Fitting a nanobody to an S4 domain protein

A surface that sets arginines beside small hydrophobic side chains poses a double problem: a binder must accommodate positive charge while covering nonpolar patches nearby. This site, formed by strands and loops of an RNA-binding S4 domain-containing protein from Hyphomicrobiales, presented that mixture to a nanobody. All structures and outcomes described here were computed from models of the interface, not measured.

Target sequence: MPGTAPPPAGPEPARQRLDKWLWFTRVVKTRSLAARLVTEGHVRVNSVRVETAAKAVKPGDVVTVALERHVRVLKVLSSGERRGPAPEARTLYEDLAPRPAATPGDDAGEGPDDEAEADGTED

Starting nanobody, numbered sequentially along its chain: QVQLVESGGGLVQAGGSLRLSCAASGAGYSIKLTTWFRQAPGKEREFVAAVYADDGETTYLPSVKGRFTISRDNAKNTVYLQMSSLKPEDTAVYYCGGLWRDLSGSGEYPFYWGQGTQVTVSS

The predicted pose of the binder on its target:
Amino acid sequence: MPGTAPPPAGPEPARQRLDKWLWFTRVVKTRSLAARLVTEGHVRVNSVRVETAAKAVKPGDVVTVALERHVRVLKVLSSGERRGPAPEARTLYEDLAPRPAATPGDDAGEGPDDEAEADGTED
Amino acid sequence: QVQLVESGGGLVQAGGSLRLSCAASGAGYSIKLTTWFRQAPGKEREFVAAVYADDGETTYLPSVKGRFTISRDNAKNTVYLQMSSLKPEDTAVYYCGGLWRDLSGSGEYPFYWGQGTQVTVSS
């Protein structure tokens, strides 16, 4: 396995706050929504409910998010450094529940940078 | 090796009921979350319901809430989706998916899909 090298020497890669990670991955559109989902008990890490937005996640953890219209199941691949564009955000996780008929646009419903989605239904 | 086997699909008249089953098996694995998704012809895949094995917590797509009930039989490692008051718009292939924990010490959380079962609701 060529991928047995040690982790990169970048920022502390082991842990990141759950609310920031959910925001950096573009799973949710705002940081306050990320924190609210966690504190209201809609997020689990490794199948255990987490109600503390500051809970640290690390590579290998599995994050489950119960959203209004669906459930996301994501394996953490790395911490994020910022809320970047969608291709950068997708490098932070592996979507473990890719649906049999998923299309390239399935992630189109994830939030834009800190704003309501273009159709405005969420605000 | 983990396996999910769906059954119970079929043709039913509007207003009728069906019960779908998702039987889980996998020596050395523990299922943690079972989900149901559906995909109608020409439409994007859609989350329907989910249930956690540890505490039985459920999440539902709002349009099926009150009509569909997800439940577990822990002794049989089987999850059911009881669908009542069915409407033509519920016509779809229904897929179950499962988040597992590998008990062999690796700590991995693989996700697997079943092959789907067709539900057709006639007017």
């Amino acid at each position: 396995m060529p991928g047995t090298a040690p982790p990169p020497a970048g920022p502390e890669p082991a842990r990141q706050r759950l609310d920031k990670w959910l925001w950096f991955t573009r799973v949710v559109k705002t940081r306050s929504l990320a924190a609210r989902l966690v504190t209201e008990g809609h997020v689990r890490v490794n199948s255990v409910r987490v109600e503390t937005a500051a809970k640290a996640v690390k590579p290998g953890d599995v994050v489950t998010v119960a959203l209004e219209r669906h459930v996301r199941v994501l394996k953490v691949l790395s911490s994020g450094e910022r809320r970047g564009p969608a291709p950068e955000a997708r490098t932070l996780y592996e979507d473990l529940a890719p649906r049999p008929a998923a299309t390239p646009g399935d992630d189109a419903g994830e939030g834009p940078d800190d704003e309501a989605e273009a159709d405005g239904t969420e605000d | 090796q983990v396996q999910l086997v769906e059954s119970g699909g079929g043709l039913v008249q509007a207003g009728g009921s069906l019960r779908l089953s998702c039987a889980a098996s996998g020596a050395g694995y523990s299922i943690k979350l079972t989900t149901w998704f559906r995909q109608a012809p020409g439409k994007e895949r859609e989350f329907v319901a989910a249930v956690y094995a540890d505490d039985g917590e459920t999440t539902y797509l709002p349009s099926v809430k009150g009509r569909f009930t997800i439940s577990r039989d822990n002794a049989k490692n089987t999850v059911y989706l009881q669908m009542s008051s069915l409407k033509p718009e519920d016509t779809a292939v229904y897929y179950c998916g499962g988040l597992w924990r590998d008990l062999s010490g690796s700590g991995e959380y693989p996700f697997y899909w079943g092959q789907g079962t067709q539900v057709t609701v006639s007017s």

In the starting model, Asp54, Asp55 and Glu57 of the binder's CDR2 faced the target's arginines, while CDR3 lay against target Val62, Val73 and Leu96. Each mutant of the binder was made from, and compared with, the best design so far, called the reference.

The first mutant combined Asp54 to Glu with Leu99 to Tyr in CDR3. The aspartate had formed a salt bridge with target Arg44, and the leucine had touched target Val62. The pair was predicted to be strongly deleterious. Glutamate kept the bridge, and tyrosine added target Val73 and a hydrogen bond to the target's Ser47 backbone, but binder Thr59 lost target Val71. Either larger residue may have shifted the fit.

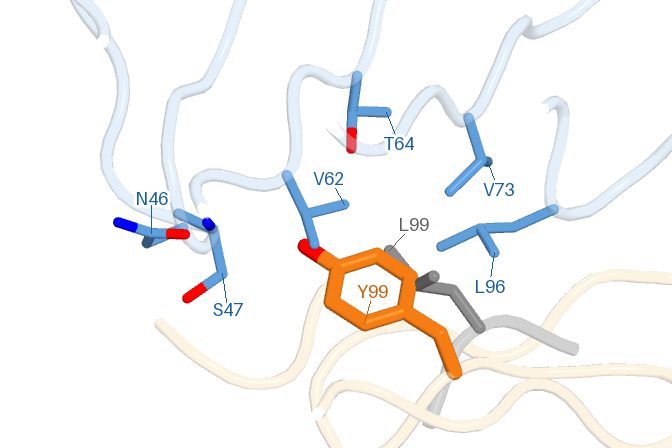
Leu99 to Tyr, with the old side chain gray, the new one orange and target residues, including Ser47, Val62 and Val73, blue. Dashes in these pictures mark polar contacts in a single prediction; the discussion ignores those that don't recur across predictions.

Asp55, which formed salt bridges with target Arg44 and Arg49, was changed to Pro. This was predicted to be strongly deleterious, and no reliable binding pose emerged. Proline removed the negative charge and may also have strained the loop.

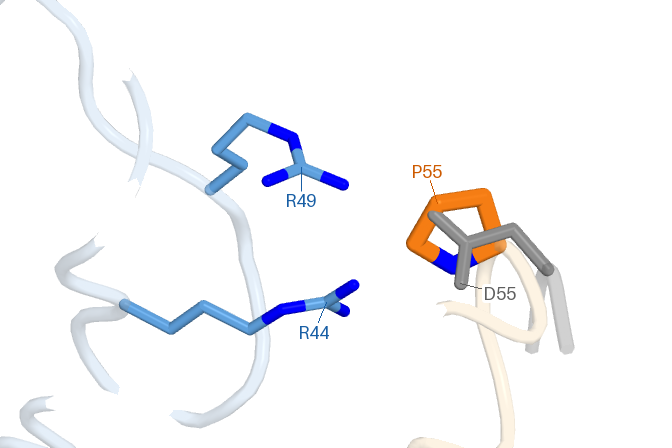
Asp55 to Pro, overlaid on the earlier pose beside target Arg44 and Arg49.

Asp55 to Tyr replaced the same arginine partner with an aromatic ring. The predicted effect was severely deleterious, and the binder could not be placed with confidence. That such different replacements fared alike suggested that the missing carboxylate was the common cause.

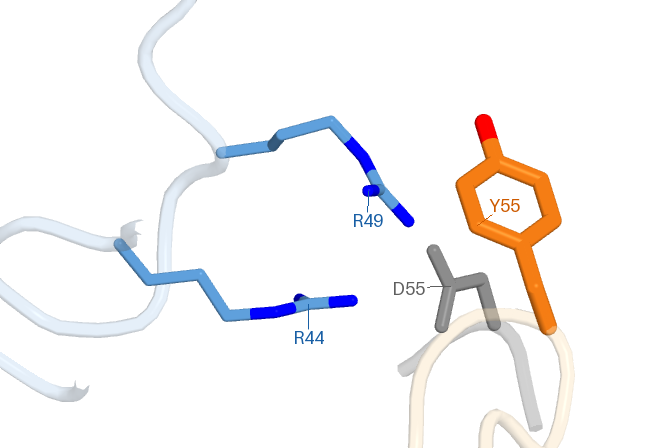
Asp55 to Tyr, with target Arg44 and Arg49.

Tyr52 to Phe in CDR2 came together with Phe111 to Tyr in CDR3. Tyr52 had rested on target Arg44 and Thr64, and Phe111 on target Val73, Leu96 and Ala97. The combination was predicted to be beneficial and became the reference. Tyr111 kept the same partners, while Phe52 also reached target Ala66 and Val71. Binder Ala50 gained target Val71, binder Phe37 gained target Pro98, and binder Glu57 traded its bridge to target Arg49 for a hydrogen bond to target His42. Losing the hydroxyl at position 52 may have let CDR2 settle onto nonpolar surface, although neither mutation was tested alone.

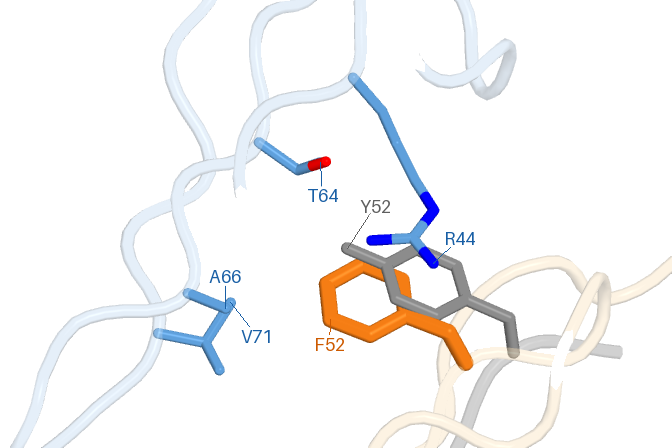
Tyr52 to Phe, with target Arg44, Thr64, Ala66 and Val71.

Phe52 to Ile altered the residue now spanning target Arg44, Thr64, Ala66 and Val71. It was predicted to be strongly deleterious, leaving the pose uncertain. A shorter, branched side chain probably could not cover the surface that a flat ring did.

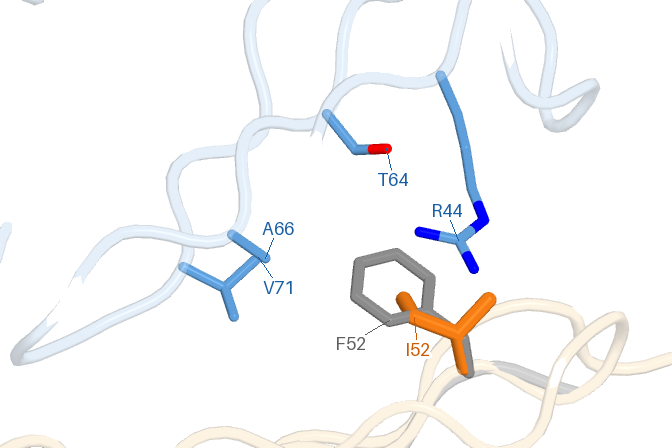
Phe52 to Ile, overlaid on the earlier pose with target Arg44, Thr64, Ala66 and Val71.

Ala50 to Val enlarged a CDR2 residue that touched target Val71. The mutation was predicted to be deleterious. Valine made no consistent target contact, binder Phe52 lost target Ala66 and Val71, and binder Glu57 switched from target His42 back to Arg49. The added bulk seemed to unseat its neighbors.

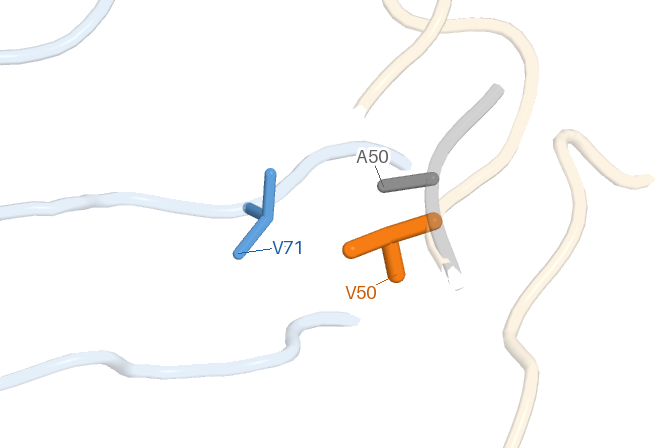
Ala50 to Val, with target Val71.

Ala50 to Met put a long, flexible chain where the methyl group had met target Val71. This mutant was predicted to be strongly deleterious. Methionine kept that contact, but binder Phe52 again lost target Ala66 and Val71, and the binder's framework Phe47 lost target Arg69. Both replacements implied that position 50 had little spare room.

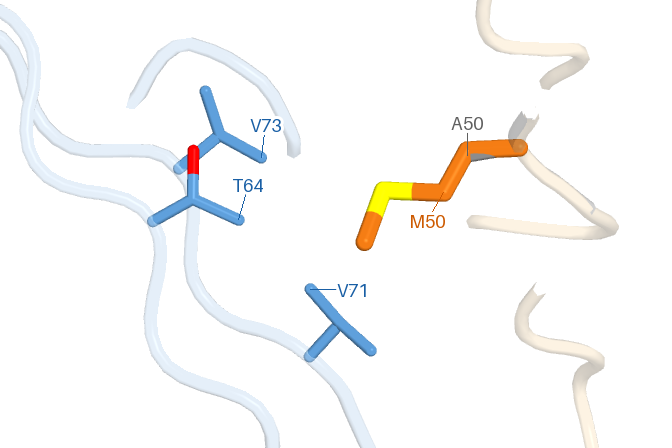
Ala50 to Met, with the earlier binder overlaid on the new pose near target Thr64, Val71 and Val73.

In CDR1, Leu33 only grazed target Thr64, Val71 and Val73. Changing Leu33 to Phe was predicted to be strongly deleterious. The ring packed against those same residues, but binder Ala50 and Phe52 came away from target Val71, and Phe52 from target Ala66 too. Closer packing at one position apparently came at the expense of the packing beside it.

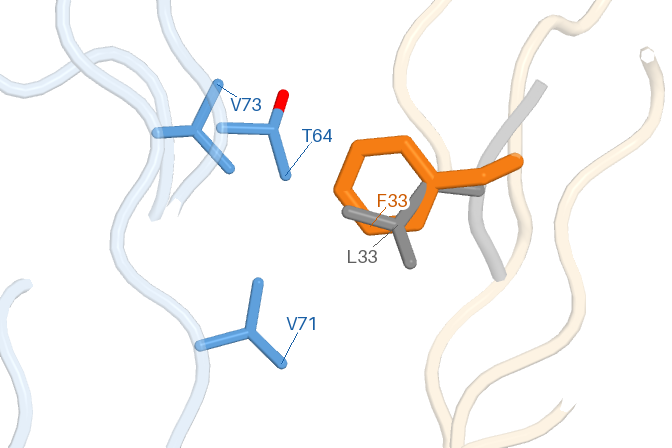
Leu33 to Phe, with target Thr64, Val71 and Val73.

Asp54 to Gly removed a side chain that paired with target Arg44. The predicted effect was severely deleterious. Glycine held no stable contact with the target, so the lost salt bridge was a likely cause, perhaps compounded by a looser loop.

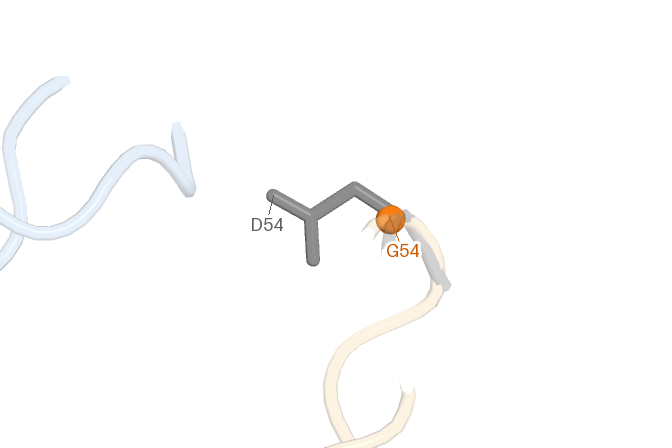
Asp54 to Gly, with the earlier binder overlaid on the new pose.

Phe52 to Tyr was combined with Glu57 to Asp. The ring had covered target Arg44, Thr64, Ala66 and Val71, and the glutamate had engaged target His42 and Arg44. Together they were predicted to be deleterious. Tyrosine kept only target Arg44 and Thr64, while aspartate left the glutamate's partners for target Arg49. The restored hydroxyl, the shorter acid or both could have been responsible.

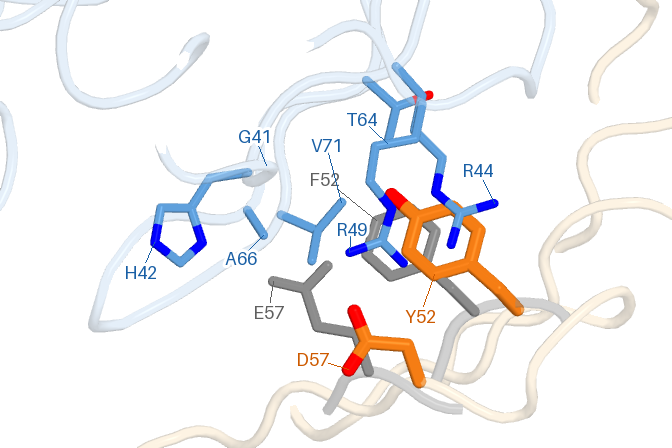
Phe52 to Tyr and Glu57 to Asp, with target residues including His42, Arg44, Arg49 and Thr64.

Glu57 to Trp replaced the acid that hydrogen-bonded to target His42 and bridged to target Arg44. It was predicted to be deleterious. The indole lay against target His42 and Ala66, and binder Thr59 lost target Val71. The new packing apparently did not repay the lost polar interactions.

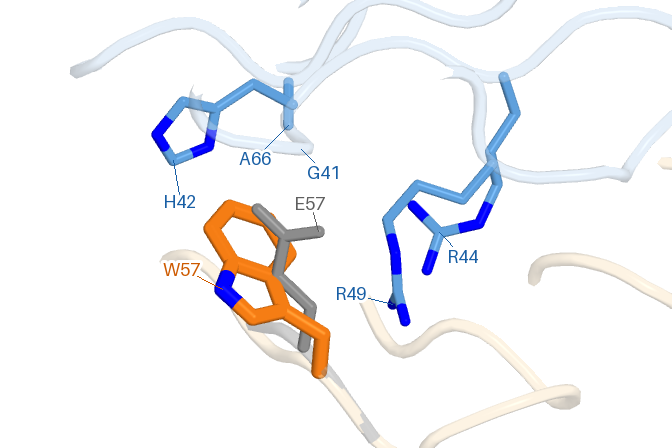
Glu57 to Trp, with target residues including His42, Arg44 and Ala66.

Another mutant joined Phe52 to His with Asp54 to Trp, changing both the ring over target Thr64, Ala66 and Val71 and an acid paired with target Arg44. It was predicted to be strongly deleterious and gave no dependable pose. A more polar ring and a lost charge were both plausible causes, but could not be separated.

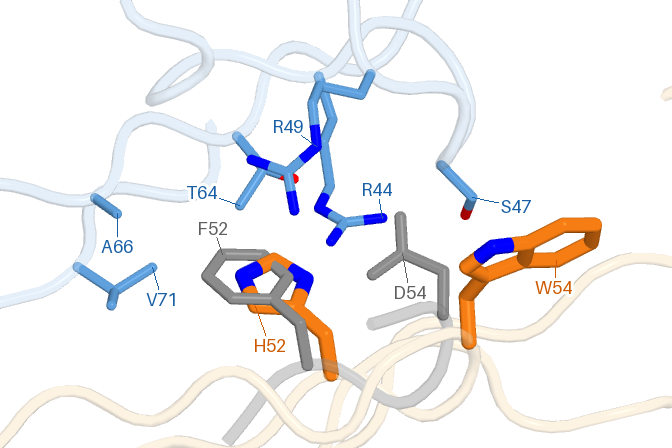
Phe52 to His and Asp54 to Trp, with target residues including Arg44, Arg49, Thr64 and Val71.

Tyr109 in CDR3 touched target Asn46 and Val62 and hydrogen-bonded to the Asn46 backbone. Tyr109 to Leu was predicted to be beneficial and was carried forward in the new reference. Leucine gave up the hydrogen bond, kept the packing and added target Ser47. A compact aliphatic side chain may have fitted this loop well enough to outweigh the bond.

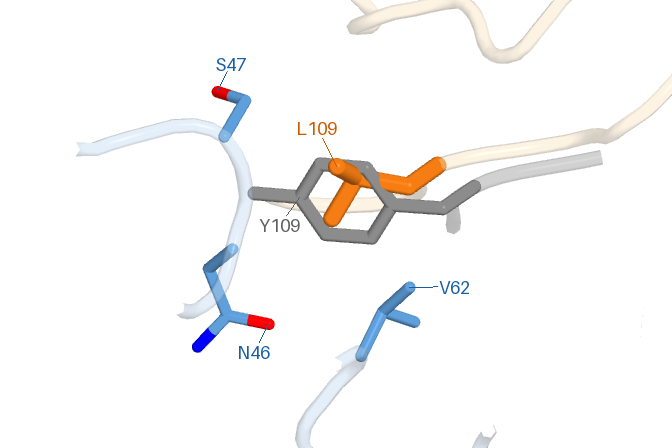
Tyr109 to Leu, with target Asn46, Ser47 and Val62.

Tyr111 to Asp changed the ring lying on target Val73, Leu96 and Ala97. The mutation was predicted to be severely deleterious, and the model offered no trustworthy pose. A short, charged group would cover little of this nonpolar patch and would probably be costly to strip of water.

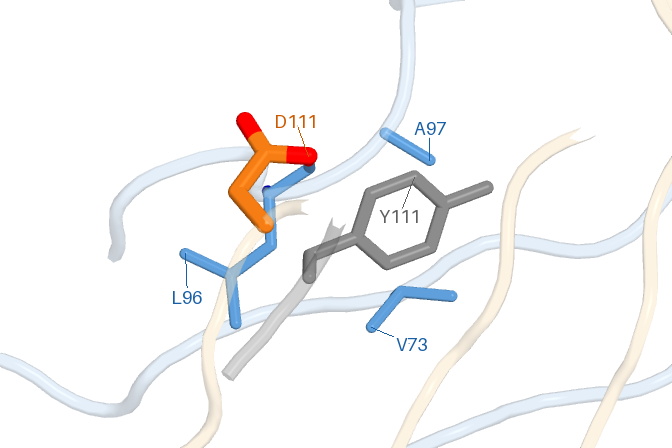
Tyr111 to Asp, overlaid on the earlier pose with target Val73, Leu96 and Ala97.

Phe52 to Leu was paired with Leu109 to Phe. Phe52 had contacted target Arg44, Thr64, Ala66 and Val71, and Leu109 target Asn46, Ser47 and Val62. The pair was predicted to be strongly deleterious, with the binder's placement unresolved. Losing the ring at position 52 echoed the isoleucine mutant, though the other mutation may have contributed.

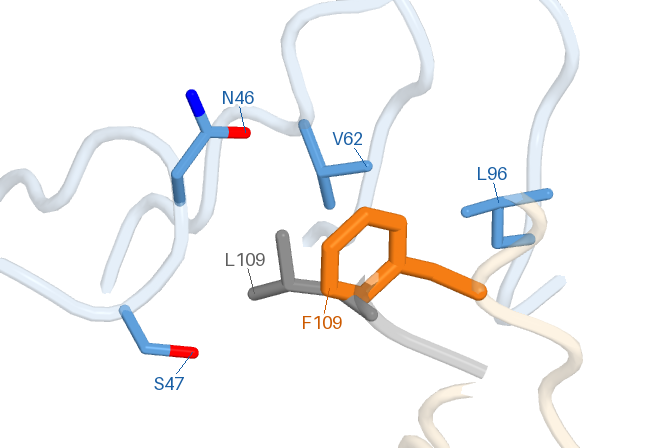
Leu109 to Phe, with target Asn46, Ser47, Val62 and Leu96.

Leu109 to Phe was also combined with Leu99 to Ser. Leu99 had packed against target Val62 and Val73, and Leu109 against target Asn46, Ser47 and Val62. This mutant was predicted to be strongly deleterious. Serine merely brushed target Val73, and phenylalanine lost target Ser47. Uncovering the valines was a plausible cost, but neither mutation was isolated.

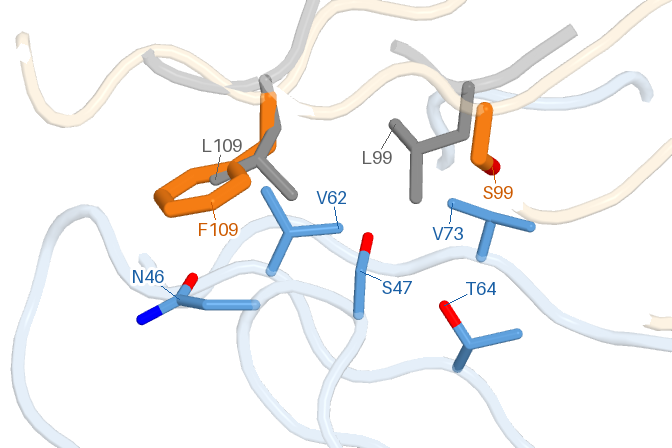
Leu109 to Phe and Leu99 to Ser, with target residues including Asn46, Ser47, Val62 and Val73.

Thr59 to Gln lengthened a CDR2 residue that sat against target Arg69, His70 and Val71. The change was predicted to be deleterious. Glutamine kept target Val71 and reached Ala66 but left Arg69 and His70, suggesting that the short, branched threonine better suited this target loop.

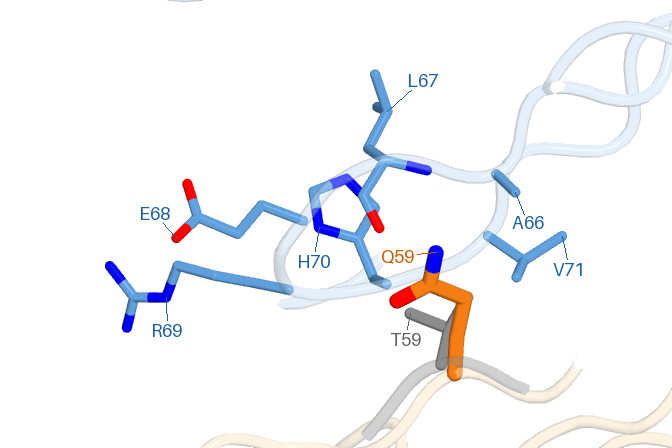
Thr59 to Gln, with target residues including Ala66, Arg69, His70 and Val71.

The best design overall carried Tyr52 to Phe, Tyr109 to Leu and Phe111 to Tyr. Together these were predicted to be strongly beneficial relative to the start, and the interface was modelled with confidence.

Final nanobody: QVQLVESGGGLVQAGGSLRLSCAASGAGYSIKLTTWFRQAPGKEREFVAAVFADDGETTYLPSVKGRFTISRDNAKNTVYLQMSSLKPEDTAVYYCGGLWRDLSGSGELPYYWGQGTQVTVSS

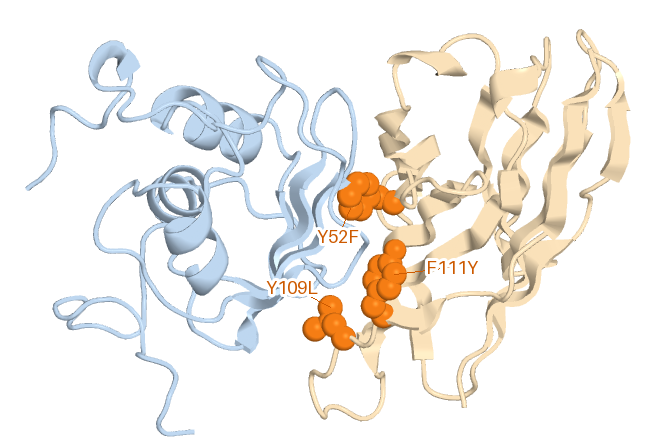
The final complex, with the target pale blue, the binder pale orange and the side chains that differ from the start as orange spheres.

The predictions favored a binder with an acidic CDR2 beside closely fitted nonpolar side chains. Its Asp54, Asp55 and Glu57 met target Arg44, with Asp55 also reaching target Arg49 and Glu57 target His42. The preferred packing came from a phenyl ring at binder position 52 over target Thr64, Ala66 and Val71, leucines at 99 and 109 around target Val62, and an aromatic ring at 111 on target Val73, Leu96 and Ala97. Small binder residues, Ala50 and Thr59, suited the area around target Val71. The predictions disfavored removing the acids, replacing the ring at 52, placing an acid at 111, and adding bulk at 33, 50 or 59, even when the larger side chain made contacts of its own.